# Recognizing a strand-rich surface on a BppU domain

A β-strand poses a double problem for a binder: its backbone calls for precisely placed hydrogen bonds, while its side chains call for partners of suitable size and polarity. Here a nanobody faces a largely strand-built site, mixing aliphatic and acidic residues, on a BppU N-terminal domain-containing protein from Erysipelotrichaceae. All structures and binding outcomes are computational predictions, and none has been measured.

Target: MNDIELIRGDTLILDLSITDMDGEAYELQPDDECLFTVKKNVYKKDPVIQKRITGSSFQIEPKDTESLSFGSYVYDVQLTLVSGEVHTIIPPSAFKVLEEVTW

Starting nanobody: EVQLVESGGGLVQAGGFLRLSCELRGSSFSNAIIAWFRQAPGKEREFVAGMGANTYYAEFVKGRFTISRDNAKSTVYLQMSSLKPEDTAIYFCARTNLFVRSNPGTNFDYWGRGTQVTVSS

The predicted pose of the binder on its target:
Amino acid sequence: MNDIELIRGDTLILDLSITDMDGEAYELQPDDECLFTVKKNVYKKDPVIQKRITGSSFQIEPKDTESLSFGSYVYDVQLTLVSGEVHTIIPPSAFKVLEEVTW
Amino acid sequence: EVQLVESGGGLVQAGGFLRLSCELRGSSFSNAIIAWFRQAPGKEREFVAGMGANTYYAEFVKGRFTISRDNAKSTVYLQMSSLKPEDTAIYFCARTNLFVRSNPGTNFDYWGRGTQVTVSS
């Protein structure tokens, strides 16, 4: 399970490892589109967070979650090659926004 | 088939040291995110140390353990020193594609069988 939990407004640093279909390490190319997408549920069109991943790590910043309601969301990570091929890197998984104690 | 093979466990006296090894087979090692976990009898499995592009240590380690890798051998090491009876546990290595630095213990998808570490007083 690739579930993410965070306290709303926190900075979260995530490290990502990508492999191709043969199990070999894949390094993102400049023309690739690798997107981290969070939605309220799988049926919603509009993401509540979407971030482009360009390297082996990325961040969820305070501004990404500060306006979100607490609760469970869904996220995935997809890679789209310049060819138009689409690969799911992280399948749909839970993204849980927890309440901060400090206001 | 992805396999993680731990070795190097054993019996050691308090204050001693051990080096655990975790060999990754059946997948690329060069960008793998590999971590060590431990589980003592009657307790939940807990994160010990992780390695990908960066290294990460649980607070209870307090500099006593060092994680490292040897790419030529597709192996991650856990060098354990200043061992305490409280470190007695089965030690597992695990692999993930996504490592959450603030909550490292929850999203690993491939696991080794574990190696026993016993620290006598």

Numbering is sequential along each chain, not by an antibody scheme. Every mutation is in the nanobody, and each mutant is compared with the current lead, initially the starting design.

## 1. Ile33 to Glu

Changing Ile33 to Glu in CDR1 is predicted to destabilize the complex severely. The isoleucine rests against target Asp15, Leu16 and Ser17, whereas the mutant cannot be placed reliably. A carboxylate here would probably be costly to bury and repelled by Asp15.

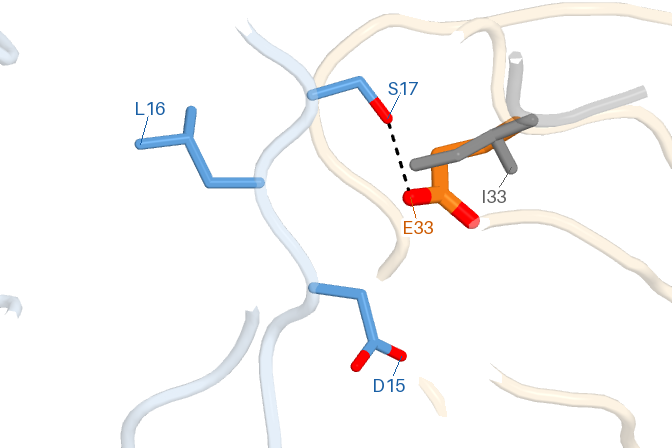
Ile33 to Glu, with the old side chain in gray, the new one in orange and target Asp15, Leu16 and Ser17 in blue. Dashes in these pictures mark polar contacts in a single prediction; the text follows the consensus of the predictions, so the two can differ.

## 2. Arg101 to Ser and Pro104 to Tyr

With Arg101 changed to Ser and Pro104 to Tyr in CDR3, the mutant scores far above the starting design and becomes the current lead. Arginine's salt bridge to target Asp15 disappears, but serine keeps the backbone pairing with target Ile13 and adds a side-chain hydrogen bond to that backbone. Nanobody Ala53 now bonds to Asp15, suggesting that CDR2 has better access. Neither residue at 104 touches the target steadily, and the mutations' separate contributions are unknown.

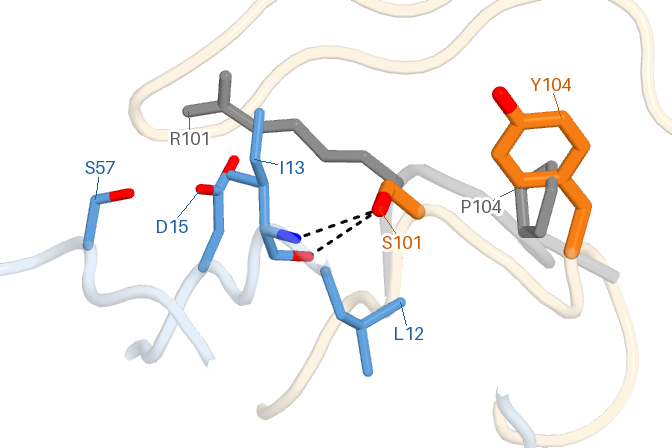
Arg101 to Ser and Pro104 to Tyr, with target Leu12, Ile13, Asp15 and Ser57.

## 3. Asn54 to Gln and Tyr56 to Asp

The CDR2 mutations Asn54 to Gln and Tyr56 to Asp are together predicted to be very harmful. Both original residues hydrogen-bond to target Asp15, and Asn54 also to target Ser57. The mutant has no dependable pose; glutamine may overreach, and aspartate would bring like charges together.

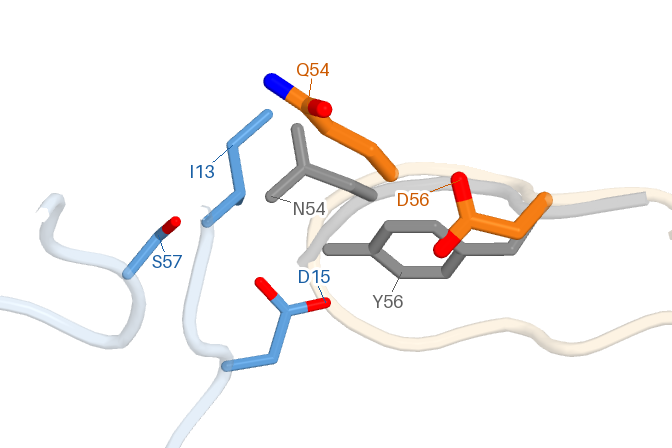
Asn54 to Gln and Tyr56 to Asp, laid onto the earlier pose beside target Ile13, Asp15 and Ser57.

## 4. Tyr56 to Asn and Val100 to Leu

Combining Tyr56 to Asn with Val100 to Leu makes predicted binding much weaker. One mutation removes the ring from target Asp15, and the other enlarges a CDR3 side chain lying against target Ile4 and Leu12. Without a reliable model of the complex, either could be responsible.

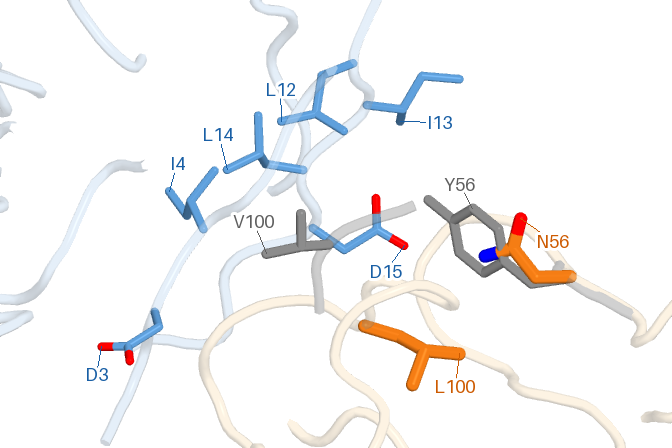
Tyr56 to Asn and Val100 to Leu, laid onto the earlier pose near target Ile4, Leu12, Ile13 and Asp15.

## 5. Tyr56 to Phe and Phe99 to Leu

The mutant with Tyr56 to Phe and Phe99 to Leu outperforms the current lead in silico and replaces it. Phe56 gives up the hydrogen bond to target Asp15 but stays against it and also contacts target Ile13, so the ring may matter more than the hydroxyl. In CDR3, Leu99 preserves the backbone pairing with Asp15. Neither mutation can be credited alone.

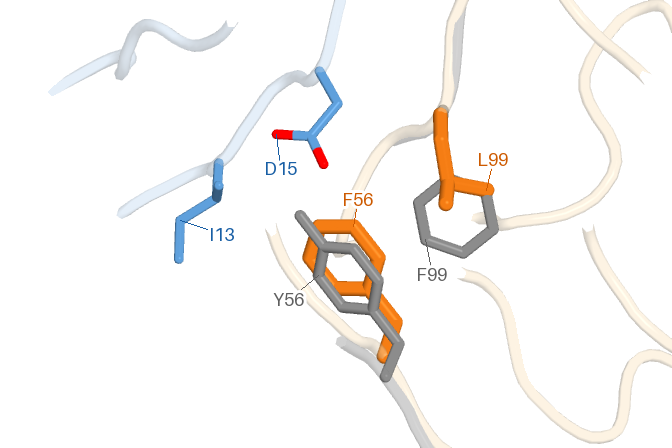
Tyr56 to Phe and Phe99 to Leu, with target Ile13 and Asp15.

## 6. Val100 to Leu

On its own, Val100 to Leu scores below the current lead. Both side chains contact target Ile4, Leu12 and Leu14, but nanobody Ser102 and Asn103 lose hydrogen bonds to the target backbone, hinting that the extra bulk shifts the loop. This milder setback suggests that Asn56 contributed to mutant 4's result, although the backgrounds differ.

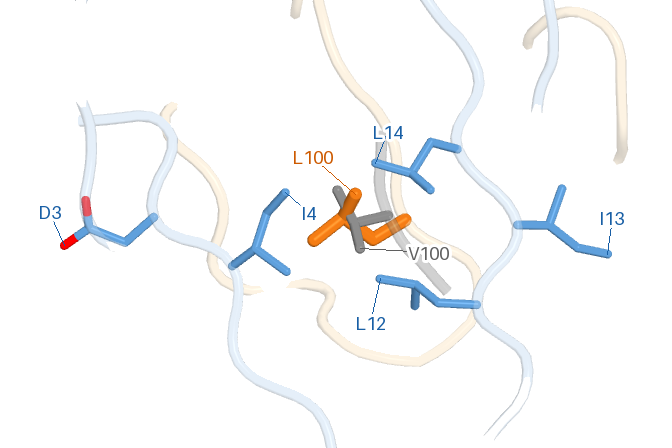
Val100 to Leu, with target Ile4, Leu12 and Leu14.

## 7. Ser102 to Gly

Ser102 to Gly, in CDR3, is predicted to stabilize the complex and is carried forward. The contacts do not explain why: serine's hydrogen bond to the backbone of target Glu5 is lost, and glycine makes no lasting contact. Its conformational freedom may relieve strain in the loop.

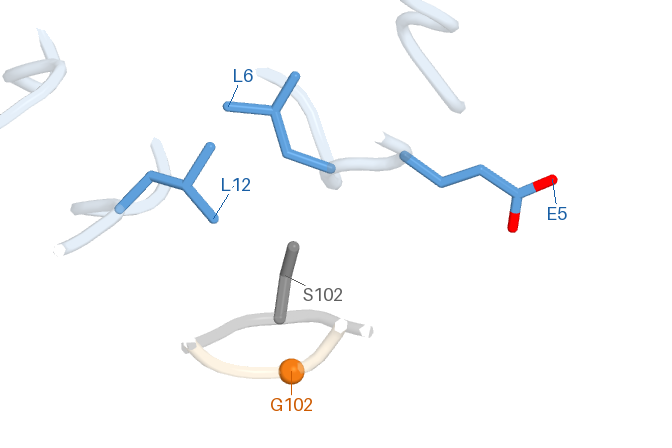
Ser102 to Gly, with target Glu5, Leu6 and Leu12.

## 8. Asn54 to Tyr and Phe56 to Leu

Pairing Asn54 to Tyr with Phe56 to Leu gives a mutant that scores far below the current lead. Its position on the target is uncertain. Tyrosine may be too large to reproduce asparagine's bonds to target Asp15 and Ser57, and leucine may cover target Ile13 less well than a ring.

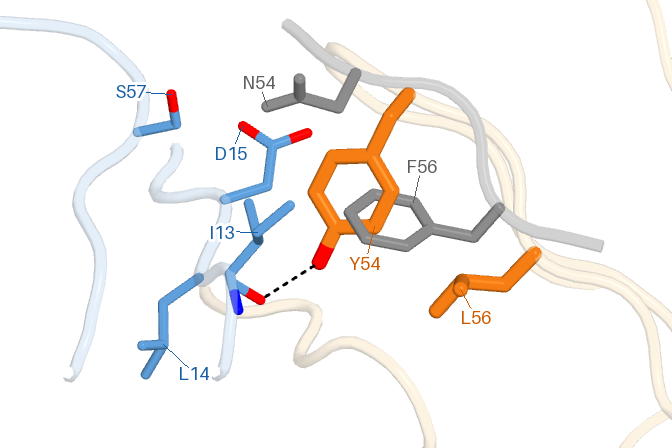
Asn54 to Tyr and Phe56 to Leu, laid onto the earlier pose beside target Ile13, Asp15 and Ser57.

## 9. Asn31 to Ile and Leu99 to Phe

Predicted binding is weaker with Asn31 changed to Ile and Leu99 returned to Phe. In CDR1, isoleucine keeps the backbone bond to target Ser17 and the contact with Ala25, but cannot make asparagine's side-chain bonds to Ser17 and the Ile18 backbone. Phe99 still pairs with target Asp15, though nanobody Phe56 loses touch with that residue. Both mutations may contribute.

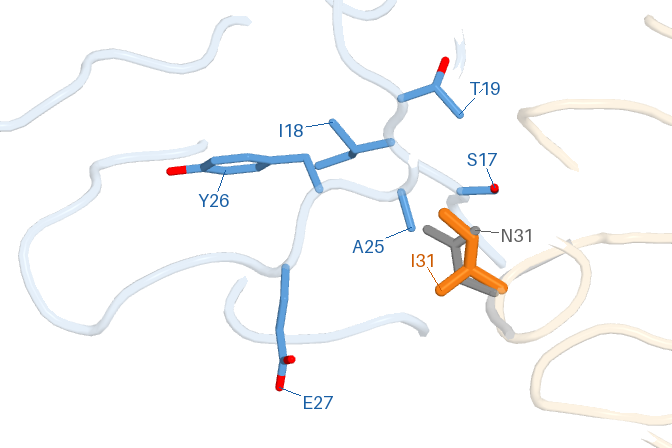
Asn31 to Ile, with target Ser17, Ile18 and Ala25.

## 10. Asn54 to Glu

The Asn54 to Glu mutant underperforms in silico. Glutamate retains hydrogen bonds to target Ser57 and, through its backbone, to Asp15. However, the side-chain bond to Asp15 gives way to a close approach of negative charges, the likely source of the penalty.

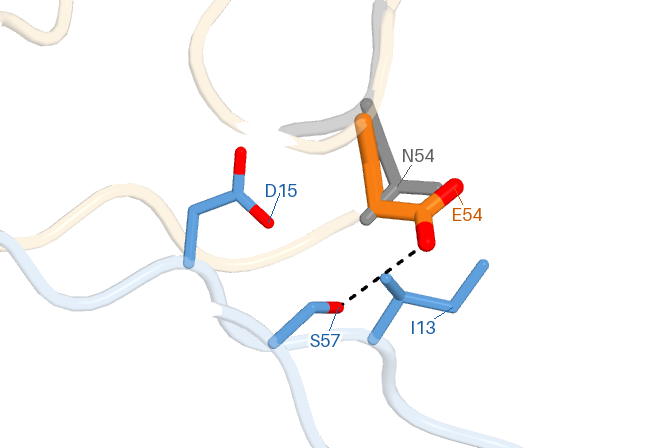
Asn54 to Glu, with target Ile13, Asp15 and Ser57.

## 11. Asn31 to Asp and Thr106 to Tyr

Together, Asn31 to Asp and Thr106 to Tyr are predicted to destabilize the complex greatly. Neither new residue stays in contact with the target. Thr106, in CDR3, only grazes target Met1 and Asp3, so the more conspicuous loss is Asn31's network with target Ser17 and Ile18. Aspartate's inability to donate a side-chain hydrogen bond is a plausible cause, though not an isolated one.

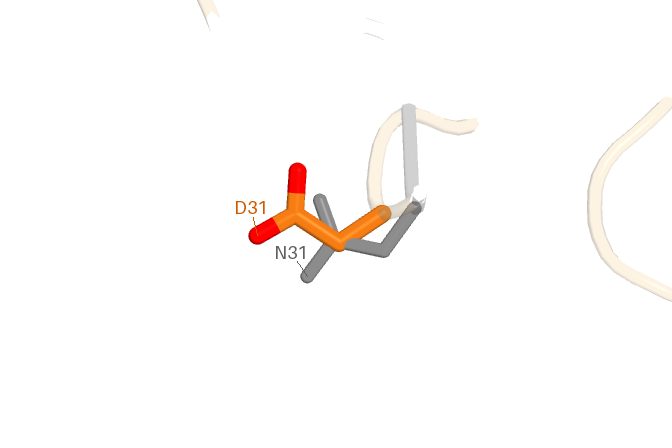
Asn31 to Asp, with the old binder laid onto the new pose and no target residue close enough to draw.

## 12. Asn97 to Gly and Thr106 to Met

Asn97 to Gly with Thr106 to Met also scores far below the current lead. Asn97 pairs its backbone with target Ser17, and the mutant yields no convincing complex. Glycine could form that bond but may loosen this part of CDR3; an effect of Met106 cannot be excluded.

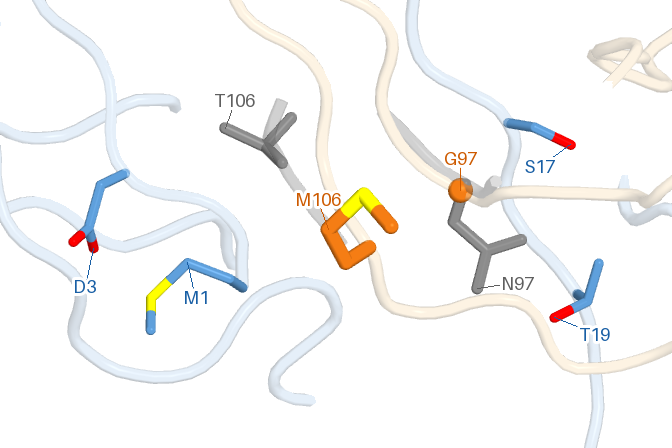
Asn97 to Gly and Thr106 to Met, with target Met1, Asp3, Ser17 and Thr19.

## 13. Leu98 to Asn

Leu98 to Asn, in CDR3, makes predicted binding much weaker. Leucine nestles against target Leu14 and Ile90, while the mutant finds no reliable placement. Asparagine is similar in size, so the likely problem is a polar amide shedding water to face hydrocarbon.

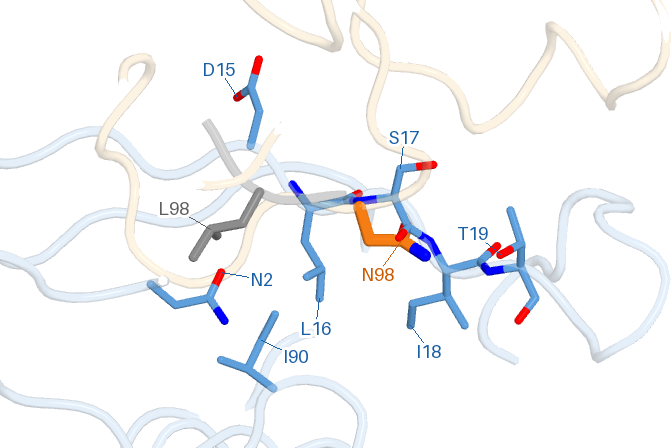
Leu98 to Asn, laid onto the earlier pose near target Leu16, Ile18 and Ile90.

## 14. Leu98 to Val and Val100 to Thr

The combination of Leu98 to Val and Val100 to Thr is predicted to be very harmful. No trustworthy pose emerges. Valine may fall short of target Leu14 and Ile90, while threonine would introduce a hydroxyl among target Ile4, Leu12 and Leu14.

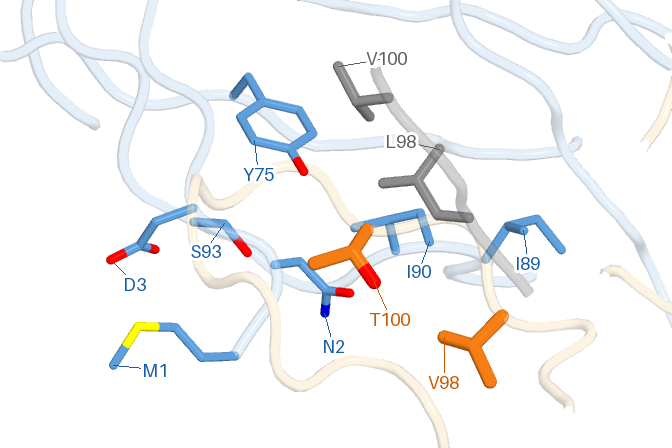
Leu98 to Val and Val100 to Thr, laid onto the earlier pose near target Tyr75, Ile89 and Ile90.

## 15. Val100 to Pro and Asn103 to Val

With Val100 to Pro and Asn103 to Val, the mutant underperforms badly in silico. Proline touches target Leu12 and Leu14 but misses Ile4, and valine forfeits asparagine's hydrogen bond to the target Glu5 backbone. Nanobody Leu98 gains contacts while Asn107 loses its pairing with target Met1, suggesting an unfavorable rearrangement of CDR3.

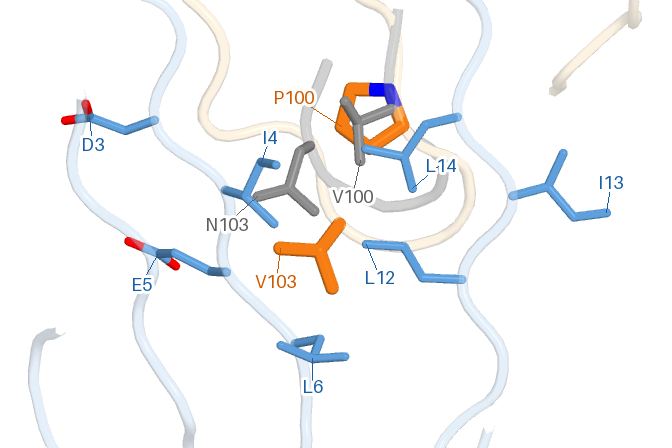
Val100 to Pro and Asn103 to Val, with target Ile4, Glu5, Leu12 and Leu14.

## 16. Ser27 to Leu

Ser27 to Leu, in CDR1, is predicted to be harmless but no improvement, so serine stays. A hydrogen bond to the backbone of target Gly23 becomes a packing contact with the same residue, apparently an even exchange.

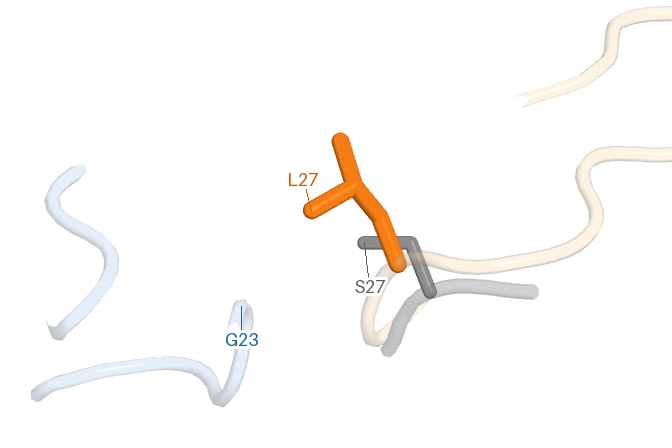
Ser27 to Leu, with target Gly23.

## What the predictions favor

The best design is mutant 7, which scores far above the start and has a confidently modelled interface. It carries Tyr56 to Phe, Phe99 to Leu, Arg101 to Ser, Ser102 to Gly and Pro104 to Tyr.

Final nanobody: EVQLVESGGGLVQAGGFLRLSCELRGSSFSNAIIAWFRQAPGKEREFVAGMGANTFYAEFVKGRFTISRDNAKSTVYLQMSSLKPEDTAIYFCARTNLLVSGNYGTNFDYWGRGTQVTVSS

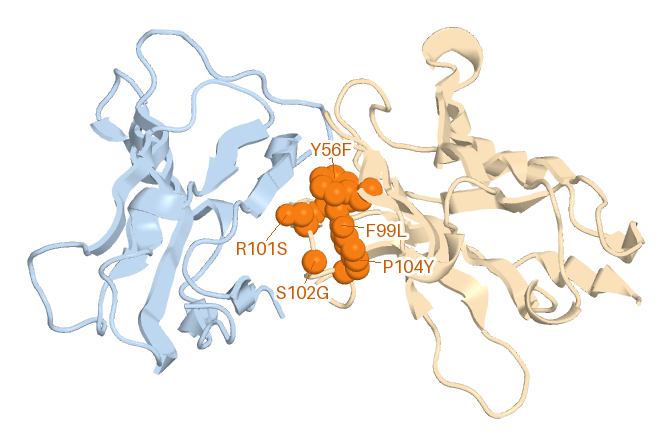
The final complex, with the target pale blue, the nanobody pale orange and side chains that differ from the start as orange spheres.

The predictions favor a CDR3 that lies along the target strand, with Asn97, Leu99 and Ser101 pairing through their backbones with target Ser17, Asp15 and Ile13. Between them, nanobody Leu98 and Val100 need closely fitted aliphatic side chains for the patch formed by target Ile4, Leu12, Leu14 and Ile90. Glycine is preferred at 102.

Around this core, the models favor asparagine at nanobody positions 31 and 54 for hydrogen bonding, isoleucine at 33 and an aromatic ring at 56, although the evidence for 31 and 56 comes from paired mutations. Target Asp15 is accommodated by neutral partners without a salt bridge, and nanobody position 27 accepts serine or leucine.

The changes to avoid are acidic side chains near target Asp15, polar groups facing the aliphatic patch and extra bulk at nanobody position 100.